# Reading mutations in a minibinder against endolysin

The target is an endolysin: MKINQNGLDLLKRFEGVRLKPYLCPAGIATISIGCTYYPDGTKVRMTDPEISPARATEIFLNVLKHYESSVDSFTRDDITQNQFDALVSLSYNIGTGALKKSTLLKKVNADPNDKFIESQFLIWNKVNGVPVKGLTLRRQAESKLYFS

The starting minibinder: SEKEILERAYKKIAKAQGKDVEKLGEIFRKDPDKFIEYLEKEFGGESSFSIRRGFKEILSEEERKEFSKLLLEIADNLPEEAANFAYNLAAYLQ

Every structure and every effect on binding described here is a computer prediction, not a measurement.

## p.Gln17Ala/p.Phe43Leu/p.Asn88Val

What does p.Gln17Ala/p.Phe43Leu/p.Asn88Val do to the starting design? It is predicted to diminish binding. Originally, binder Gln17 hydrogen-bonds to the backbone of target Cys24, Phe43 rests on target Pro25, and Asn88 grazes the target around Val132. The mutant cannot be placed reliably and is dropped. Alanine cannot make glutamine's side-chain bond, a plausible cost, though any of the mutations could be responsible.

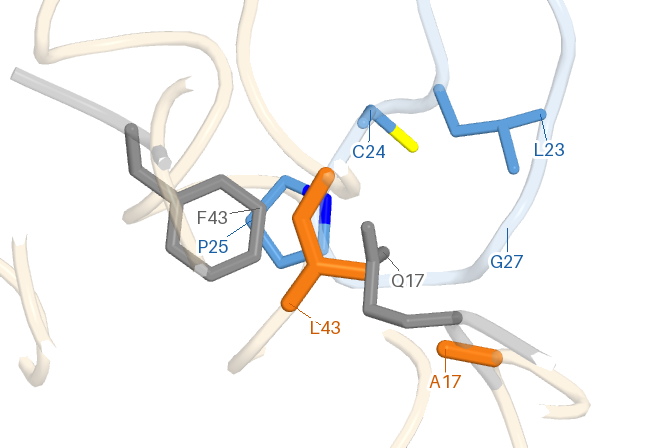
Mutations p.Gln17Ala/p.Phe43Leu are overlaid on the earlier pose, with old side chains gray, new ones orange, and target residues, including Cys24 and Pro25, blue. These views use one predicted model apiece and draw its polar contacts as dashes; the discussion ignores those that don't recur across predictions.

## p.Glu46Leu/p.Ser50Asp

How does p.Glu46Leu/p.Ser50Asp fare? Predicted affinity decreases, so the starting design stays. Binder Glu46, in a loop, lies against target Tyr22, while Ser50 in helix 4 sits close to that ring and target Gly34. The mutant has no dependable bound model. Aspartate may bring charge into a spot with little room for water, but the pair does not isolate that effect.

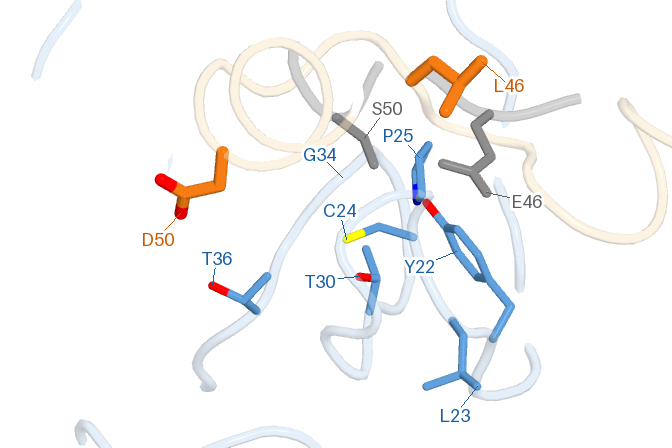
Mutations p.Glu46Leu/p.Ser50Asp appear with target Tyr22, Thr30 and Gly34.

## p.Phe49Val/p.Gly54Arg

What happens when helix 4 takes p.Phe49Val/p.Gly54Arg? The pair is computed to be unfavorable and is discarded. Binder Phe49 had leaned on target Gly34, Tyr67 and Tyr92, and Gly54 had skimmed the target's Cys24 to Ala26 stretch. Valine may be too short, or arginine too bulky, but the mutant's position is too uncertain to tell.

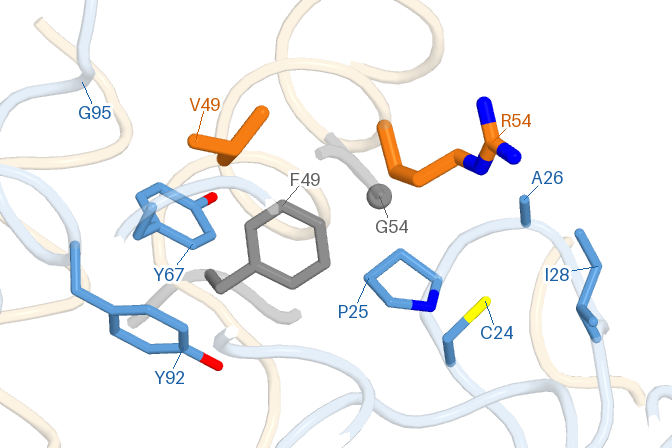
Mutations p.Phe49Val/p.Gly54Arg are shown with target Pro25, Ala26, Tyr67 and Tyr92.

## p.Glu46Lys/p.Glu57Pro/p.Gln94Thr

Which way does p.Glu46Lys/p.Glu57Pro/p.Gln94Thr move the design? Predicted binding is weaker, and nothing is kept. Binder Glu46, Glu57 and Gln94 had touched target Tyr22, Ala26 and Val127, respectively, and no clear arrangement emerges for their replacements. Proline could distort helix 4 because it lacks a backbone amide hydrogen, and lysine could be repelled by nearby target Arg18.

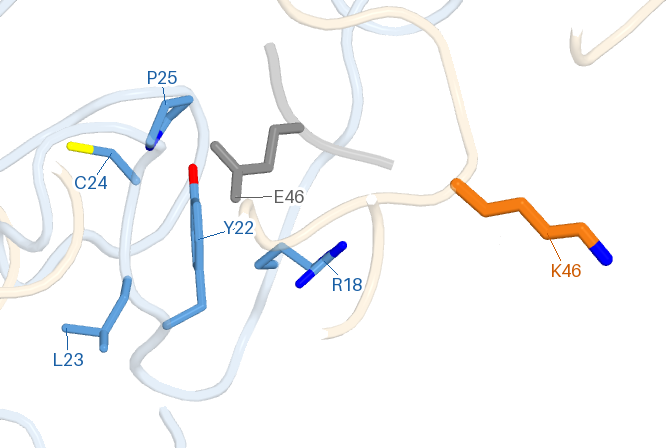
Mutation p.Glu46Lys is laid onto the earlier pose beside target Arg18 and Tyr22.

## p.Glu46Leu/p.Phe49Leu/p.Asn88Glu

What comes of p.Glu46Leu/p.Phe49Leu/p.Asn88Glu? It is predicted to boost binding greatly and becomes the best design so far. Binder Leu46 lies against target Arg18 as well as Tyr22. Leu49 keeps only the contact with target Tyr92, and Glu88 stays at the fringe. Elsewhere, binder Ser50 gains a hydrogen bond to target Tyr22, and the binder's own Tyr92 now bonds to target Asn93 and touches Leu135. Binder Ser47 loses its bond to target Tyr92.

Leucine at 46 plausibly suits a surface made of a tyrosine ring and an arginine's hydrocarbon stem, although no single mutation can take the credit. Its presence here also casts suspicion on Asp50 in the earlier pair.

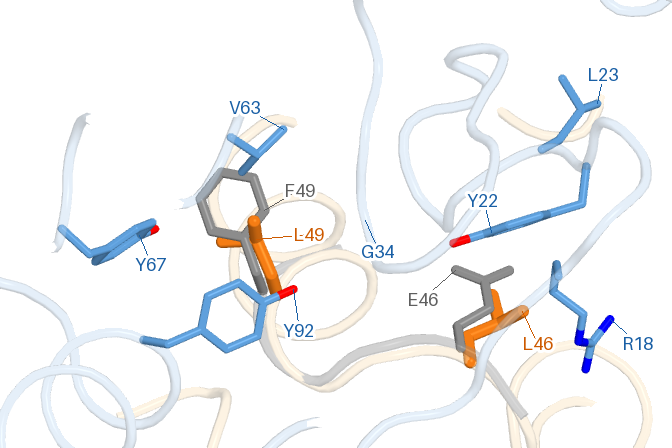
Mutations p.Glu46Leu/p.Phe49Leu appear with target Arg18, Tyr22, Tyr67 and Tyr92.

## p.Leu46Ile/p.Arg52Tyr

How does this design respond to p.Leu46Ile/p.Arg52Tyr? Predicted affinity decreases sharply, and the pair is rejected. Binder Leu46 had covered target Arg18 and Tyr22, while Arg52 in helix 4 had hydrogen-bonded to the backbone of target Tyr92 and Asn93. The mutant finds no convincing fit. Tyrosine probably cannot replace arginine's spread of hydrogen-bond donors, and isoleucine's earlier branch may also matter.

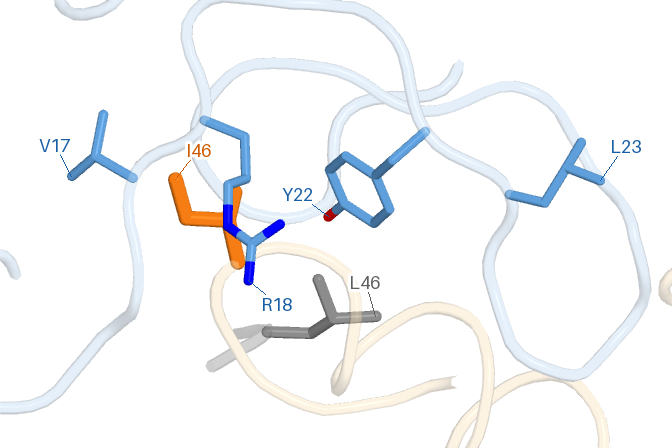
Mutation p.Leu46Ile is superposed on the earlier pose near target Arg18 and Tyr22.

## p.Glu57Gln/p.Glu88Lys

What if the binder becomes more positive through p.Glu57Gln/p.Glu88Lys? The change is computed to be unfavorable, so both glutamates stay. Binder Gln57 touches target Ala26 as glutamate did, but Lys88 gives up the faint contact with target Val132 and Gly134. Also in helix 6, binder Ala90 leaves target Val127 and binder Tyr92 leaves target Leu135, suggesting that this helix sits less snugly.

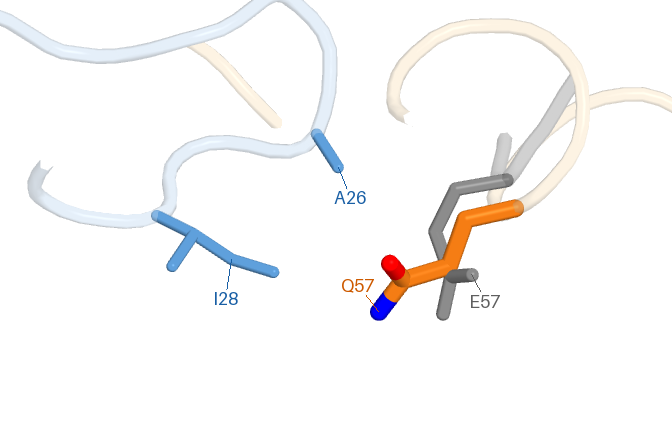
Mutation p.Glu57Gln is shown beside target Ala26 and Ile28.

## p.Ser50Asp

What does p.Ser50Asp do alone? Predicted binding is much weaker, and serine is retained. Binder Ser50 had hydrogen-bonded to target Tyr22, whereas the aspartate mutant has no well-defined placement. The site appears to suit a small, neutral hydroxyl better than a larger, charged group, which supports the earlier suspicion.

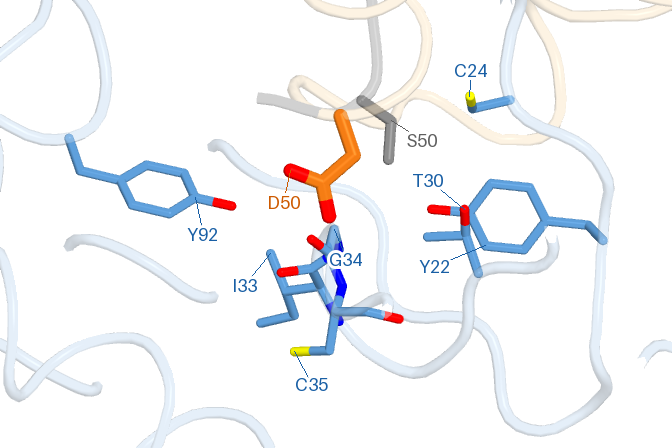
Mutation p.Ser50Asp is overlaid on the earlier pose among target Tyr22, Thr30 and Gly34.

## p.Tyr87Leu

How does p.Tyr87Leu play out in helix 6? It is predicted to diminish binding severely and is not adopted here. Binder Tyr87 had rested against target Val132, and the mutant yields no trustworthy complex. Leucine is ordinarily a reasonable partner for valine, so that contact does not explain the result.

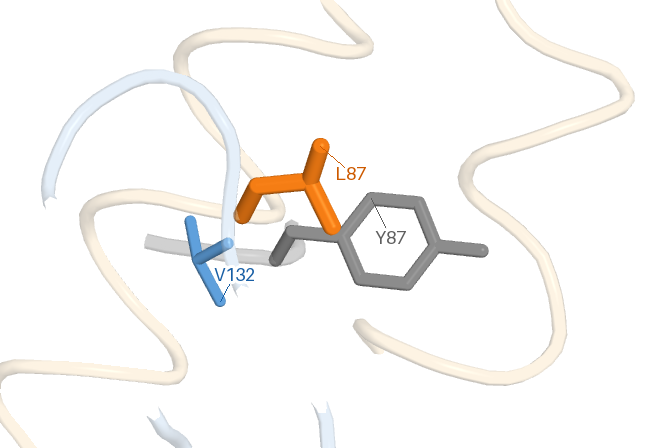
Mutation p.Tyr87Leu appears next to target Val132.

## p.Gln17Arg

What is the effect of p.Gln17Arg in helix 1? Predicted affinity decreases steeply, so glutamine remains. In the best design so far, binder Gln17 hydrogen-bonds to the backbone of target Cys24 and Pro25, while arginine bonds to that of Leu23 and Cys24. Merely making hydrogen bonds is thus not enough. Glutamine's length and neutrality may fit this stretch better, consistent with the earlier alanine mutant.

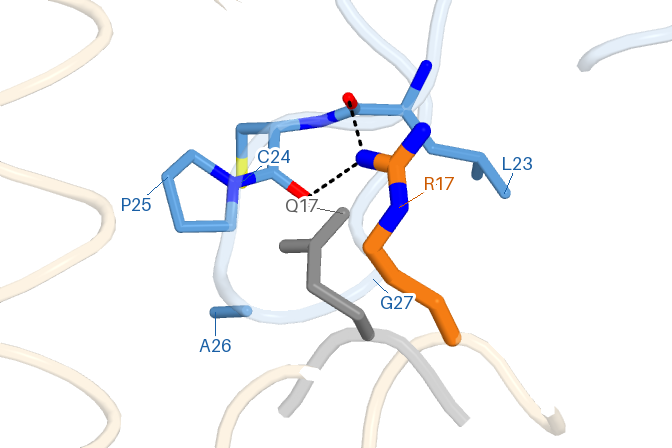
Mutation p.Gln17Arg is shown along target Leu23, Cys24 and Pro25.

## p.Leu49Ala/p.Tyr87Met/p.Tyr92Phe

Where does p.Leu49Ala/p.Tyr87Met/p.Tyr92Phe lead? Predicted binding is weaker, and the mutant is set aside. Binder Ala49 still meets target Tyr92, and Met87 still meets target Val132. Lacking a hydroxyl, however, binder Phe92 only brushes target Asn93, and it no longer rests on Leu135.

Binder Ser50 also loses its bond to target Tyr22, although Ser47 gains a bond and packing with target Tyr92, and Ser48 settles against target Asn93. The losses seem to outweigh the gains.

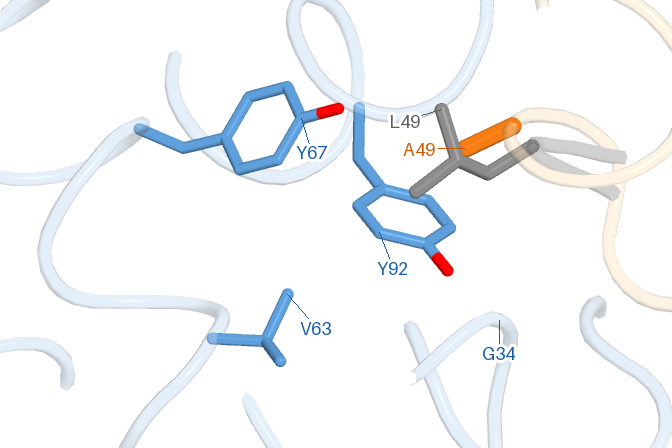
Mutation p.Leu49Ala appears with target Gly34, Val63, Tyr67 and Tyr92.

## p.Ala16Leu/p.Gly45Trp/p.Ser50Met

What do the larger side chains of p.Ala16Leu/p.Gly45Trp/p.Ser50Met bring? The set is computed to be highly unfavorable and is dropped. Binder Ala16 had touched target Ala26, loop residue Gly45 had grazed target Gly16 and Arg18, and Ser50 had bonded to target Tyr22. The new contacts cannot be read reliably. Crowding is a plausible cause, as is losing the serine hydroxyl again.

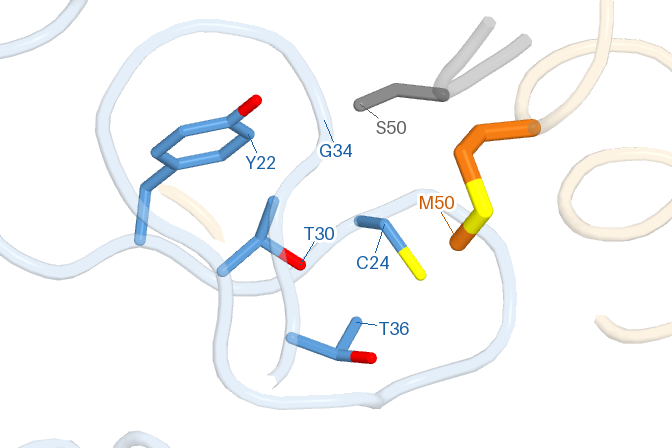
Mutation p.Ser50Met is shown among target Tyr22, Cys24 and Thr30.

## p.Ser47Asn/p.Glu88His

How does p.Ser47Asn/p.Glu88His compare? Predicted binding is far weaker, leaving the best design so far unchanged. Binder Ser47 had nestled against target Glu15 and Ile33 and bonded to the backbone of Gly34, while Glu88 had hardly reached the target. With no settled pose for the mutant, one can only infer that asparagine may overfill the serine's niche; histidine could contribute too.

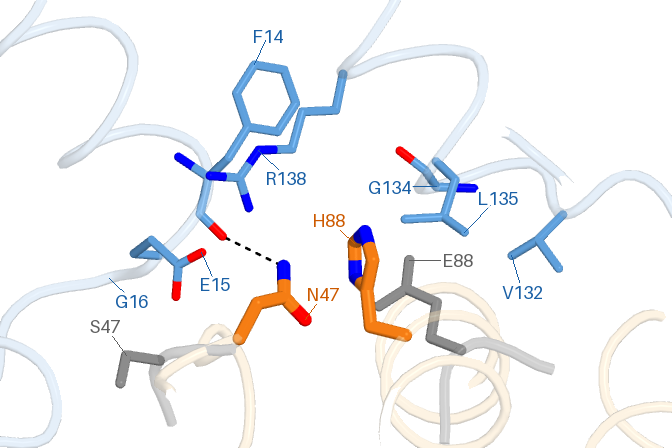
Mutations p.Ser47Asn/p.Glu88His appear with target Glu15, Val132 and Gly134.

## p.Phe55Tyr

What difference does the added hydroxyl of p.Phe55Tyr make? It is predicted to diminish binding greatly, so phenylalanine stays. Binder Phe55 in helix 4 had lain against target Pro25, a common pairing of aromatic ring and proline. The mutant's binding geometry is unresolved, but the hydroxyl may lack room or a polar partner.

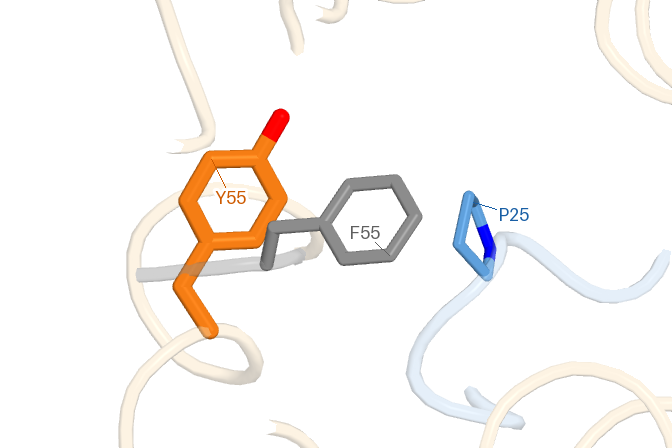
Mutation p.Phe55Tyr is shown beside target Pro25.

## p.Ala9Val

What follows from p.Ala9Val in helix 1? Predicted affinity increases, making this the best design so far. Neither alanine nor valine at binder position 9 makes lasting contact with the target, so the interface offers no explanation. Valine might improve packing within the binder.

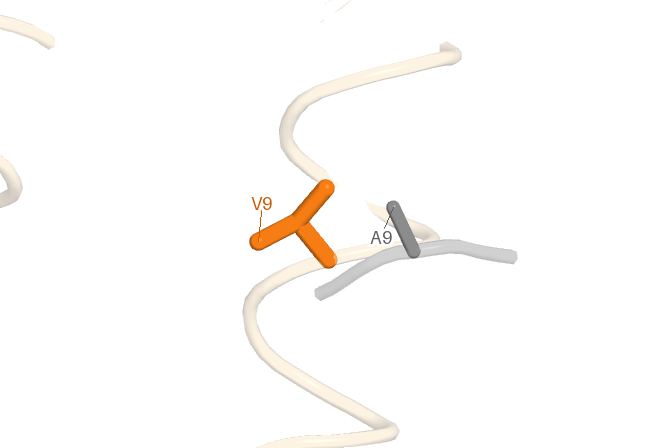
Mutation p.Ala9Val is shown with no target residue near enough to draw.

## p.Ile74Tyr/p.Tyr87Leu

With Val9 in place, what does p.Ile74Tyr/p.Tyr87Leu do? The pair is computed to be favorable and is carried forward. Binder position 74, in helix 5, has no persistent target contact before or after, and Leu87 takes over tyrosine's contact with target Val132. The backbone of binder Gly44 gains a hydrogen bond to target Arg18, Ala91 reaches target Val127, and Ser47 stops resting on target Glu15.

Alone, p.Tyr87Leu is predicted to be very costly. Tyr74, Val9 or both may adjust the helical bundle so that leucine fits, a reminder that a mutation's outcome can depend on its surroundings.

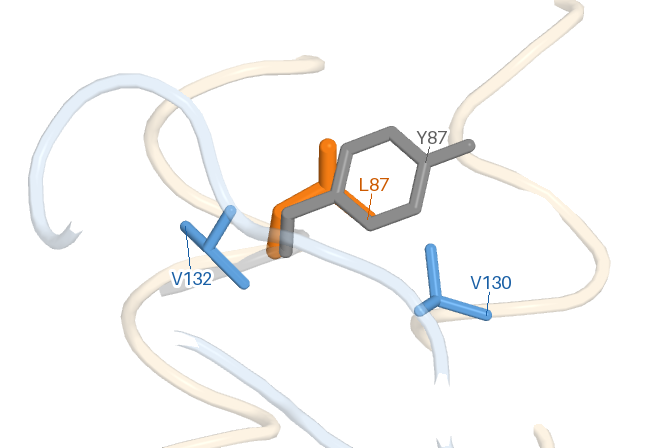
Mutation p.Tyr87Leu appears with target Val130 and Val132.

## What this endolysin wants from a binder

The best design overall carries p.Ala9Val/p.Glu46Leu/p.Phe49Leu/p.Ile74Tyr/p.Tyr87Leu/p.Asn88Glu, and its predicted binding is far stronger than the starting design's.

Its sequence: SEKEILERVYKKIAKAQGKDVEKLGEIFRKDPDKFIEYLEKEFGGLSSLSIRRGFKEILSEEERKEFSKLLLEYADNLPEEAANFALELAAYLQ

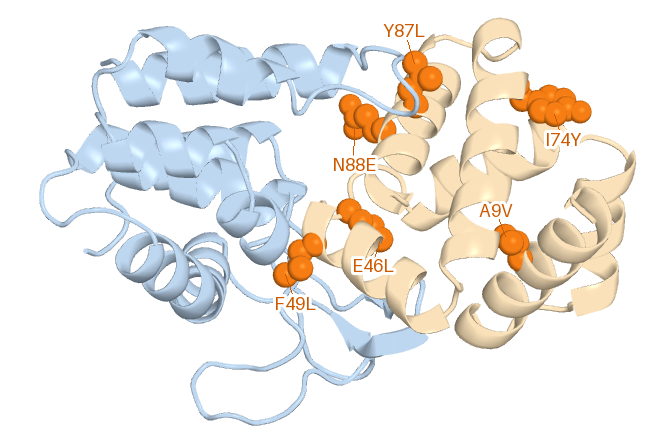
The final complex has the target in pale blue and the binder in pale orange, with side chains changed from the start as orange spheres.

The predictions favor a polar center on binder helix 4 and the preceding loop. Small serines suit it: Ser47 bonds to the backbone of target Gly34, Ser48 to target Glu15 and Asn93, and Ser50 to target Tyr22. Binder Arg52 and Arg53 reach the target backbone, the former at Tyr92 and Asn93 and the latter at Gly34.

Around this center they favor fitted nonpolar groups. Binder Leu46 covers target Arg18 and Tyr22, Leu49 meets target Tyr92, and Phe43, Ile51 and Phe55 gather around target Pro25, whose backbone binder Gln17 holds. On the other flank, binder Leu72, Leu87, Ala90 and Ala91 cover the patch formed by target Val127 and Val132, while binder Tyr92 offers its hydroxyl to target Asn93.

The predictions argue most directly against aspartate at binder position 50, arginine at 17 and tyrosine at 55. Less certainly, since the mutations come in groups, they discourage replacing binder Ser47, Arg52 or Tyr92, enlarging the interface glycines, or putting proline in helix 4. They favor leucine at 87 only alongside Val9 and Tyr74, so residues away from the interface deserve attention too.